Editing a minibinder against the chloroplast ATP synthase epsilon chain

The target was the chloroplastic ATP synthase epsilon chain from Pavlovaceae: MILSVIIIAPDRTFWQTEAEEAILPTTTGQIGILTGHAPLLASLDIGVLRVKSNGKWFPLVVIEGFAEVSDNKLTVVVNAAEQGSSINFDEAKSDLEKIPQISDESKSPKEKLSAIKLVKKIRARALAAELSLAIK

The starting binder had this sequence: SDEEIEEIQRILRKILRRMAERYRDDPEVQEIVERIESMGELVGKVARPFGMEIKRVRKLLAKLFRAQVRRPGELRPYLDEFERRLEEQEARR

Predicted structure:
């Protein structure tokens, strides 16, 4: 049996494929989705979404959204997505060095929240790039 | 319709503004408000190009809001008000 996966952003269908498995970066932790999974609606954090298709894992960075599972169909709706394979690992790793400065510069509640999101994105991009290299 | 979606978003923003002000010194609630607000905007952006019926938009937003209410003694009344307002919109003809 196979899982039908569609990943949607506001401007387009980002990716549509058949998959053996997906791993979702939910706000409460990572959740693995296989065929036969019970119905689920989960909020997605900024993080790495992984899809196993044709025996290969494809990591993607996703920027907040939600996922719905029903009848072996996984629908992912996110503000933005980026393929891990398109990310330069050396640049993403270098960006990790900026995290302490970003966190220290936050002053208001809104600025603190923006900094937290940026840190999550920097970490997700580095992880997704690393995973893309390791999976090859 | 676009007008109905905009009204839903207006209702949601009004409720979230009151929640954020009541709990302005609570970072957990501020994060919850931001998350629901972001999801409301995302649903609005995808509803038209992907052909979502207004009934589905209401149900989805209520579910997404409900998923964020982890402190029901404090936050449930805001969800209940949102759900009531959505029912009122649906009942207009």
């Amino acid at each position: 049996m196979i899982l039908s996966v569609i990943i949607i952003a506001p401007d387009r269908t980002f990716w549509q494929t058949e998959a053996e498995e997906a791993i979702l970066p939910t706000t409460t932790g990572q959740i693995g989705i296989l065929t036969g999974h019970a119905p689920l609606l989960a909020s997605l954090d900024i993080g790495v979404l992984r899809v196993k298709s044709n025996g290969k894992w494809f990591p993607l960075v996703v920027i907040e959204g939600f996922a719905e599972v029903s009848d072996n169909k996984l629908t992912v709706v996110v503000n933005a997505a980026e393929q891990g394979s398109s990310i330069n690992f050396d640049e993403a790793k270098s960006d990790l060095e900026k995290i302490p400065q970003i966190s220290d510069e936050s002053k208001s509640p809104k600025e603190k929240l923006s900094a937290i999101k940026l840190v999550k994105k920097i970490r997700a991009r580095a992880l997704a790039a690393e995973l893309s290299l390791a999976i090859k | 319709s676009d007008e109905e979606i905009e009204e839903i978003q207006r209702i949601l923003r009004k409720i979230l503004r009151r929640m954020a002000e009541r709990y302005r010194d609570d970072p957990e609630v501020q994060e919850i408000v931001e998350r629901i607000e972001s999801m409301g905007e995302l649903v609005g952006k995808v509803a038209r190009p992907f052909g979502m019926e207004i009934k589905r938009v209401r149900k989805l937003l209520a579910k997404l809001f409900r998923a964020q209410v982890r402190r029901p003694g404090e936050l449930r009344p805001y969800l209940d008000e949102f759900e009531r307002r959505l029912e009122e919109q649906e009942a207009r003809r």

All structures and outcomes here were computed, not measured, and may not reflect real binding.

The first design changed valine 43 to leucine in the binder's second helix, and predicted affinity was maintained. Val43 had packed on target Phe66, whereas leucine only grazed it. The starting binder remained the current lead.

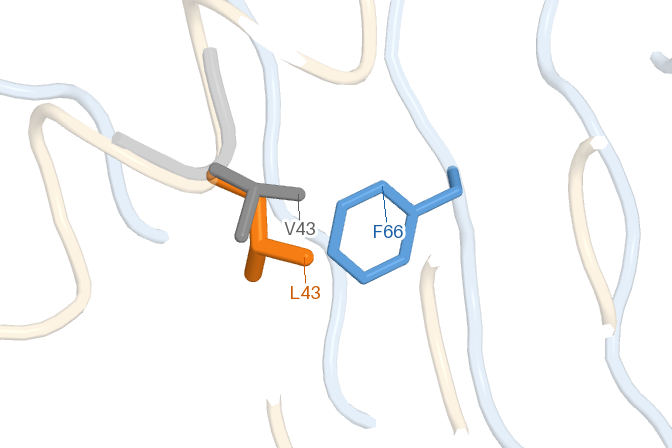
Valine 43 to leucine beside Phe66, with the old side chain gray, the new one orange and target residues blue. Only one of the repeated predictions is pictured each time, with dashes for its possible hydrogen bonds; the discussion ignores those that don't recur across predictions.

Changing leucine 64 to tyrosine, in the third helix, ranked far lower for predicted binding than the current lead. Leu64 had rested on target Leu41 and Phe66, and the variant could not be placed reliably. A rigid, hydroxyl-bearing ring probably fitted this nonpolar spot poorly.

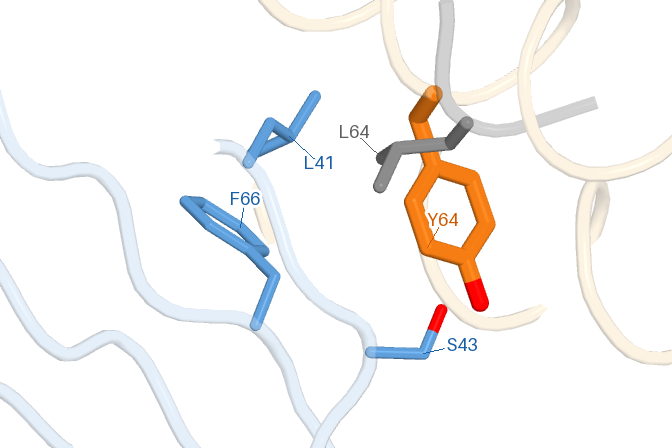
Leucine 64 to tyrosine, with target Leu41, Ser43 and Phe66.

The leucine 42 to phenylalanine variant was predicted to perform far worse. Leu42, in the second helix, had nestled among target Pro10, Phe66, Val77, Val78 and Asn79. No dependable binding arrangement emerged, suggesting too little room for a ring.

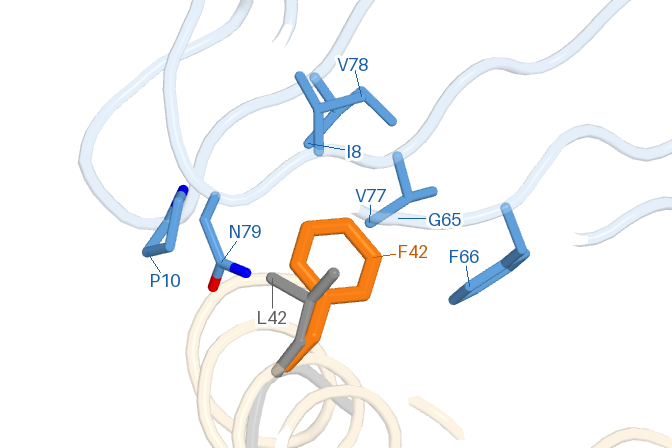
Leucine 42 to phenylalanine, laid onto the earlier pose near target Pro10, Phe66 and Val77.

With glutamate 31 changed to arginine, the modelled binder underperformed the current lead. Neither side chain touched the target consistently, and binder Glu34 moved away from the like-charged target Glu64. These contacts did not explain the decline.

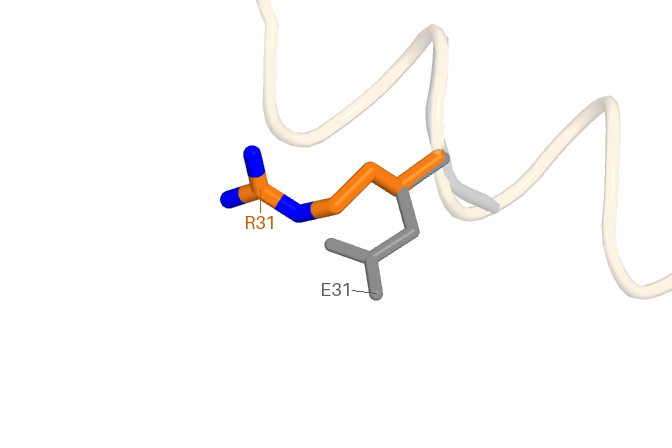
Glutamate 31 to arginine, with the old binder laid onto the new pose.

A design combining leucine 60 to valine and lysine 63 to methionine was predicted to associate about as readily as the current lead. In the third helix, Val60 kept target Phe66 but lost Leu41, while Met63 packed on Leu41 as lysine had. Binder Arg35 gained a salt bridge to target Glu64 but approached the positive Lys120, and binder Leu42 and Val43 left Phe66. Gains and losses may have cancelled, and neither edit was kept.

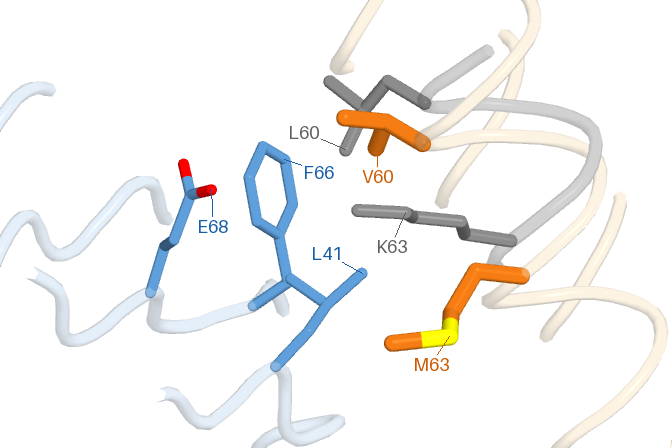
Leucine 60 to valine and lysine 63 to methionine, with target Leu41, Phe66 and Glu68.

Changing leucine 60 to isoleucine boosted predicted affinity. Like valine, isoleucine kept target Phe66 and gave up Leu41, so added contacts did not account for the gain. Branching near the backbone while retaining leucine's bulk may have suited the ring. This design became the current lead.

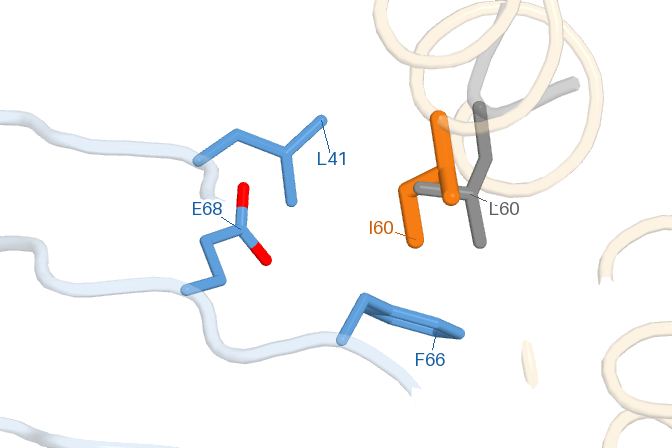
Leucine 60 to isoleucine, with target Leu41, Phe66 and Glu68.

Predicted affinity decreased after glutamate 34, in the second helix, was changed to alanine. Glutamate had packed on target Leu113 and formed a salt bridge with Lys117, and alanine did neither. Those interactions apparently outweighed any repulsion from target Glu64.

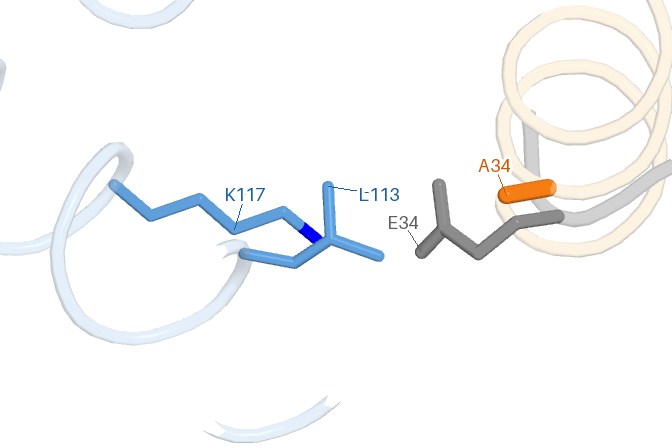
Glutamate 34 to alanine, with target Leu113 and Lys117.

The phenylalanine 50 to alanine variant ranked below the current lead for predicted binding. This loop residue had covered target Ile8 and Arg12, but alanine reached only Ile8. Binder Glu34 also lost its salt bridge. New contacts, from binder Val46 to target Ile8 and Ala9 and from binder Arg56 to target Thr75, seemingly could not replace the broad ring.

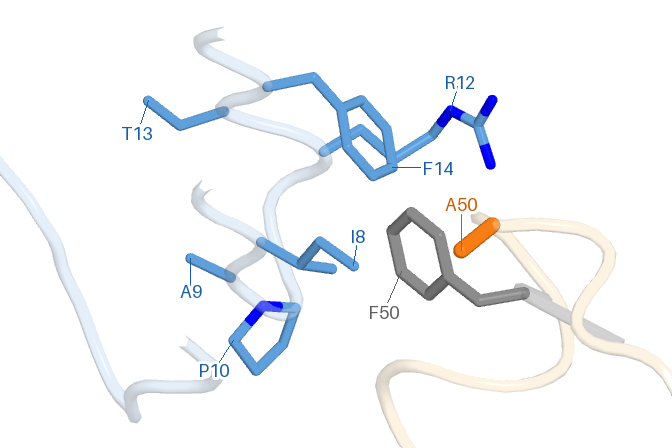
Phenylalanine 50 to alanine, with target Ile8, Arg12 and their neighbors.

The leucine 64 to phenylalanine variant performed far worse in the predictions. The ring hardly reached target Leu41 and lost Phe66, although binder Met39 now met Phe66. Since phenylalanine lacks tyrosine's hydroxyl, the ring itself was the likely problem for both.

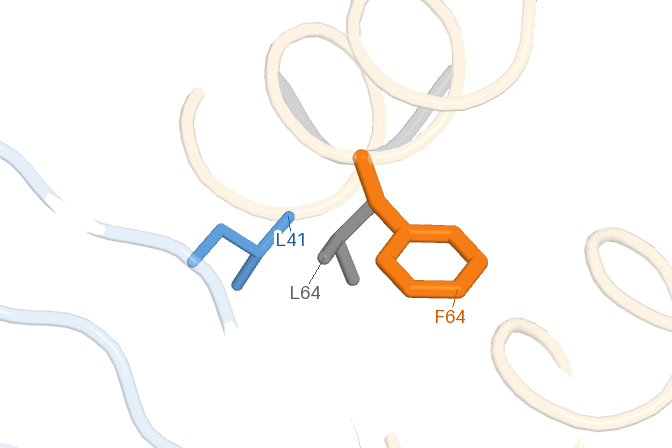
Leucine 64 to phenylalanine near target Leu41, with the old binder laid onto the new pose.

With valine 46 changed to proline, the binder fell far short of the current lead in predicted binding. Val46 had lain against target Pro10 and Val77, and the variant had no reliable placement. Proline cannot donate a backbone hydrogen bond and probably distorted the second helix.

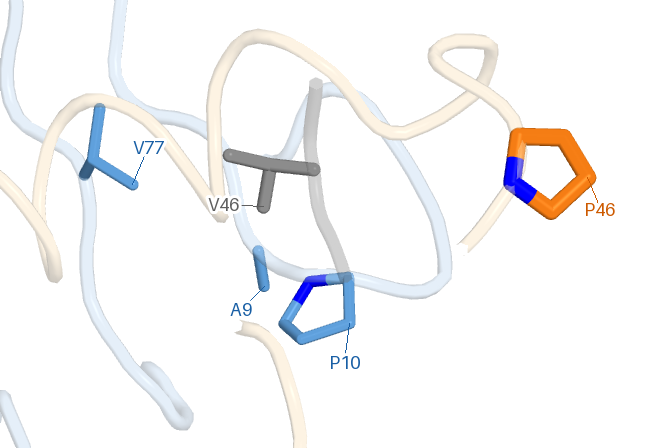
Valine 46 to proline, laid onto the earlier pose with target Ala9, Pro10 and Val77.

Pairing methionine 39 to valine with leucine 42 to asparagine gave a binder expected to associate far less readily. Met39 had touched target Gly65, and Leu42 had filled the site around Pro10, Phe66 and Val77. No trustworthy complex emerged. Burying a polar amide there was plausibly costly, but the shorter Val39 could also have contributed.

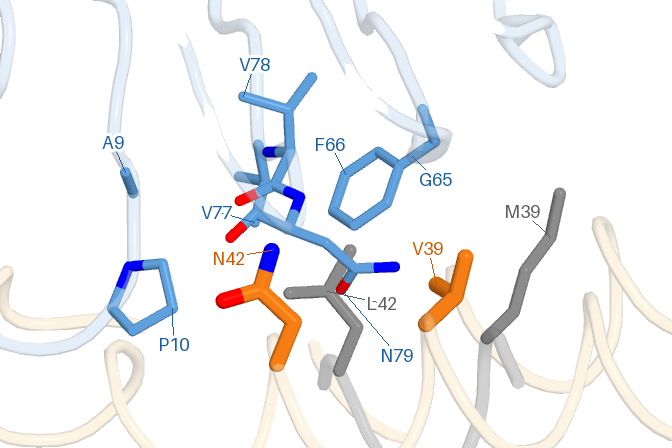
Methionine 39 to valine and leucine 42 to asparagine, with target Pro10, Gly65, Phe66 and Val77.

Changing glutamate 34 to aspartate raised predicted affinity. Aspartate preserved the packing on target Leu113 and the salt bridge to Lys117, still near Glu64, while binder Glu31 now also reached Leu113. The shorter acid may have let the helices sit closer while keeping the charge that alanine lacked. This design, carrying Ile60 and Asp34, became the current lead.

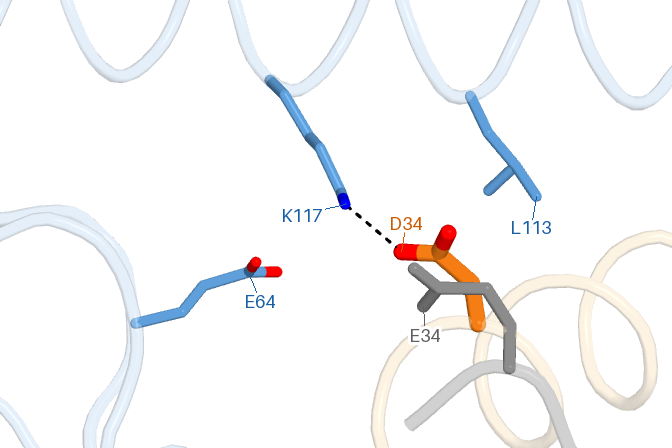
Glutamate 34 to aspartate, with target Glu64, Leu113 and Lys117.

Predicted affinity dropped sharply when proline 49 was changed to arginine. This loop proline had made no lasting target contact, whereas arginine hydrogen-bonded to the backbone of target Asp11, and binder Gln68 gained a hydrogen bond to target Ser43. The added bonds left the drop unexplained.

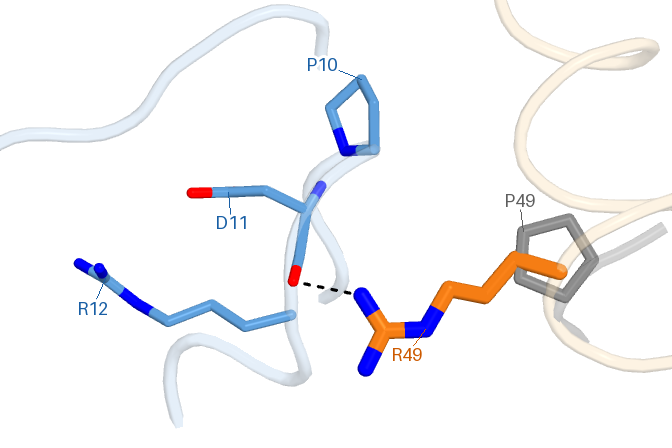
Proline 49 to arginine, with target Pro10, Asp11 and Arg12.

A design with serine 38 to asparagine and glutamine 68 to leucine ranked higher for predicted binding. Ser38, in the second helix, had hydrogen-bonded to target Glu64 and Asn79, and asparagine kept only Asn79. In the third helix, Gln68 had by now only brushed target Thr27 and Ser43, whereas leucine packed on Ser43. Binder Arg35 also gained a salt bridge to target Asp45. Firmer packing may have helped, but neither edit was tested alone. Both joined the current lead.

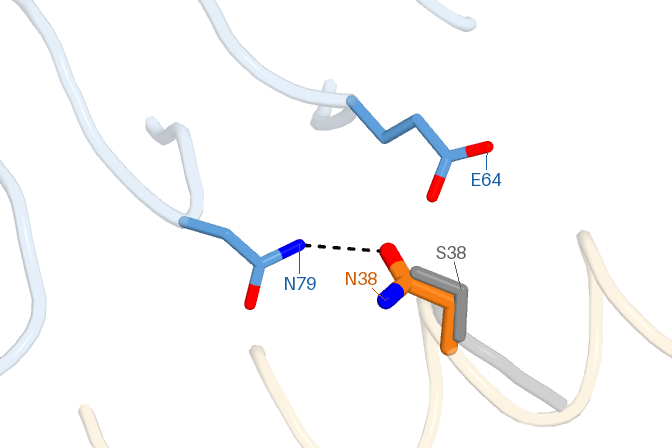
Serine 38 to asparagine, with target Glu64 and Asn79.

The leucine 64 to methionine variant was predicted to perform worse than the current lead. Methionine kept target Leu41 and reached Ala42 and Ser43, but left Phe66. Binder Leu42 also lost Phe66, and binder Leu68 lost Ser43, so the longer chain appeared to unsettle its neighbors.

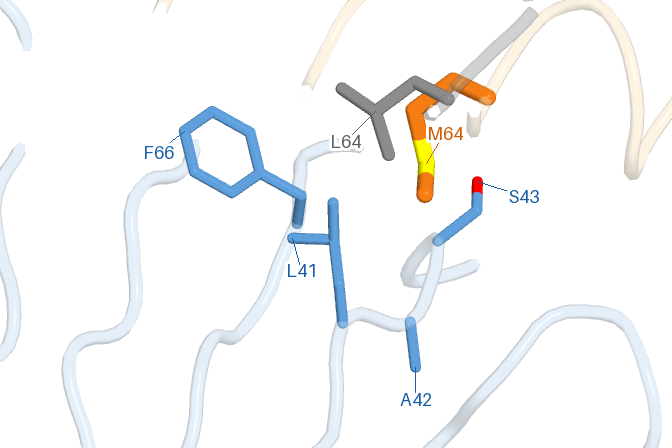
Leucine 64 to methionine, with target Leu41, Ala42, Ser43 and Phe66.

With methionine 39 to leucine and proline 49 to arginine together, the binder roughly matched the current lead in predicted binding. Leu39 lay on target Gly65 and Phe66 as methionine had, and Arg49 packed on target Asp11 and bonded to its backbone. Binder Leu42 lost Phe66, and binder Val46 lost target Pro10. Either Leu39 or the newer lead might have accommodated the previously costly arginine. Neither edit was kept.

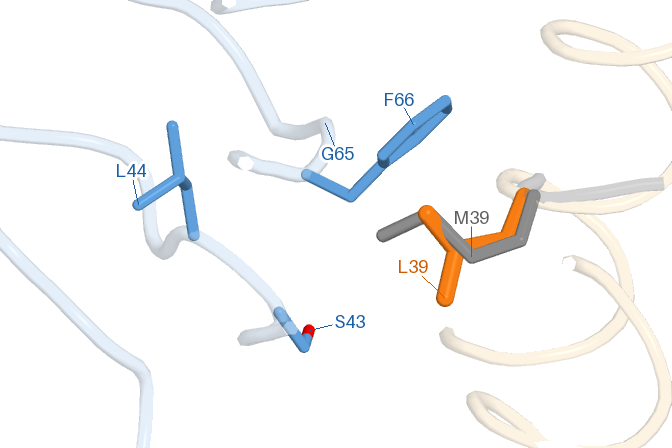
Methionine 39 to leucine, with target Ser43, Leu44, Gly65 and Phe66.

Changing leucine 64 to valine reduced predicted affinity. Valine seemed too short to reach target Leu41 or Phe66, and binder Val46 and Leu68 lost their packing on target Pro10 and Ser43, respectively. Nonpolar character alone was evidently not enough here.

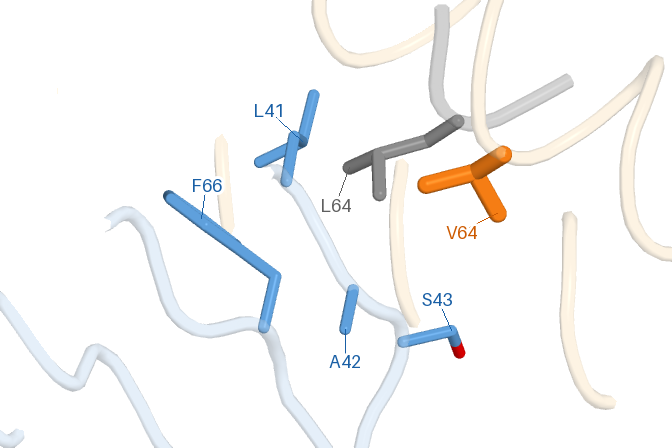
Leucine 64 to valine, with target Leu41, Ala42, Ser43 and Phe66.

Predicted affinity held steady when arginine 56, in the third helix, was changed to lysine. Both formed a salt bridge with target Glu68, suggesting that either positive side chain would serve. Binder Phe50 gained packing on target Arg12, but the edit was not kept.

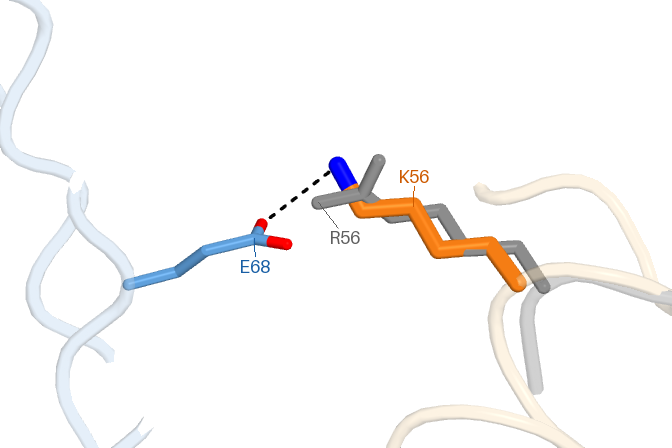
Arginine 56 to lysine, with target Glu68.

The best design carried Asp34, Asn38, Ile60 and Leu68, and ranked far above the start for predicted binding, with a confidently modelled interface: SDEEIEEIQRILRKILRRMAERYRDDPEVQEIVDRIENMGELVGKVARPFGMEIKRVRKILAKLFRALVRRPGELRPYLDEFERRLEEQEARR

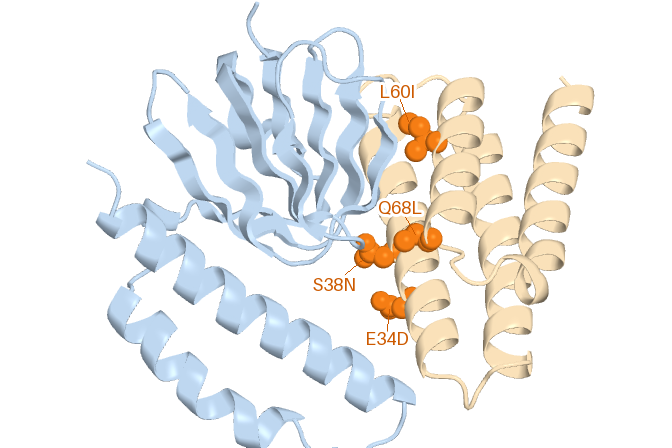
The final complex, with the target pale blue, the binder pale orange and the changed side chains as orange spheres.

Overall, the predictions favored closely fitted aliphatic side chains on the target's strand surface around Pro10, Leu41, Phe66 and Val77. Binder Leu42 and Leu64 appeared central, supported by Val46, isoleucine at 60 and the ring of Phe50 on target Ile8. Position 43 accepted valine or leucine.

Around this core, the predictions favored a short acid at binder position 34 facing target Lys117, and accepted either arginine or lysine at 56 facing Glu68. Asn38 and Leu68, meeting target Asn79 and Ser43, were favored as a pair. The predictions disfavored aromatic rings at 42 or 64, longer or shorter chains at 64, proline at 46, alanine at 34 or 50, and Val39 combined with Asn42. Arginine was also unfavorable at 31 and, as a lone edit, at 49.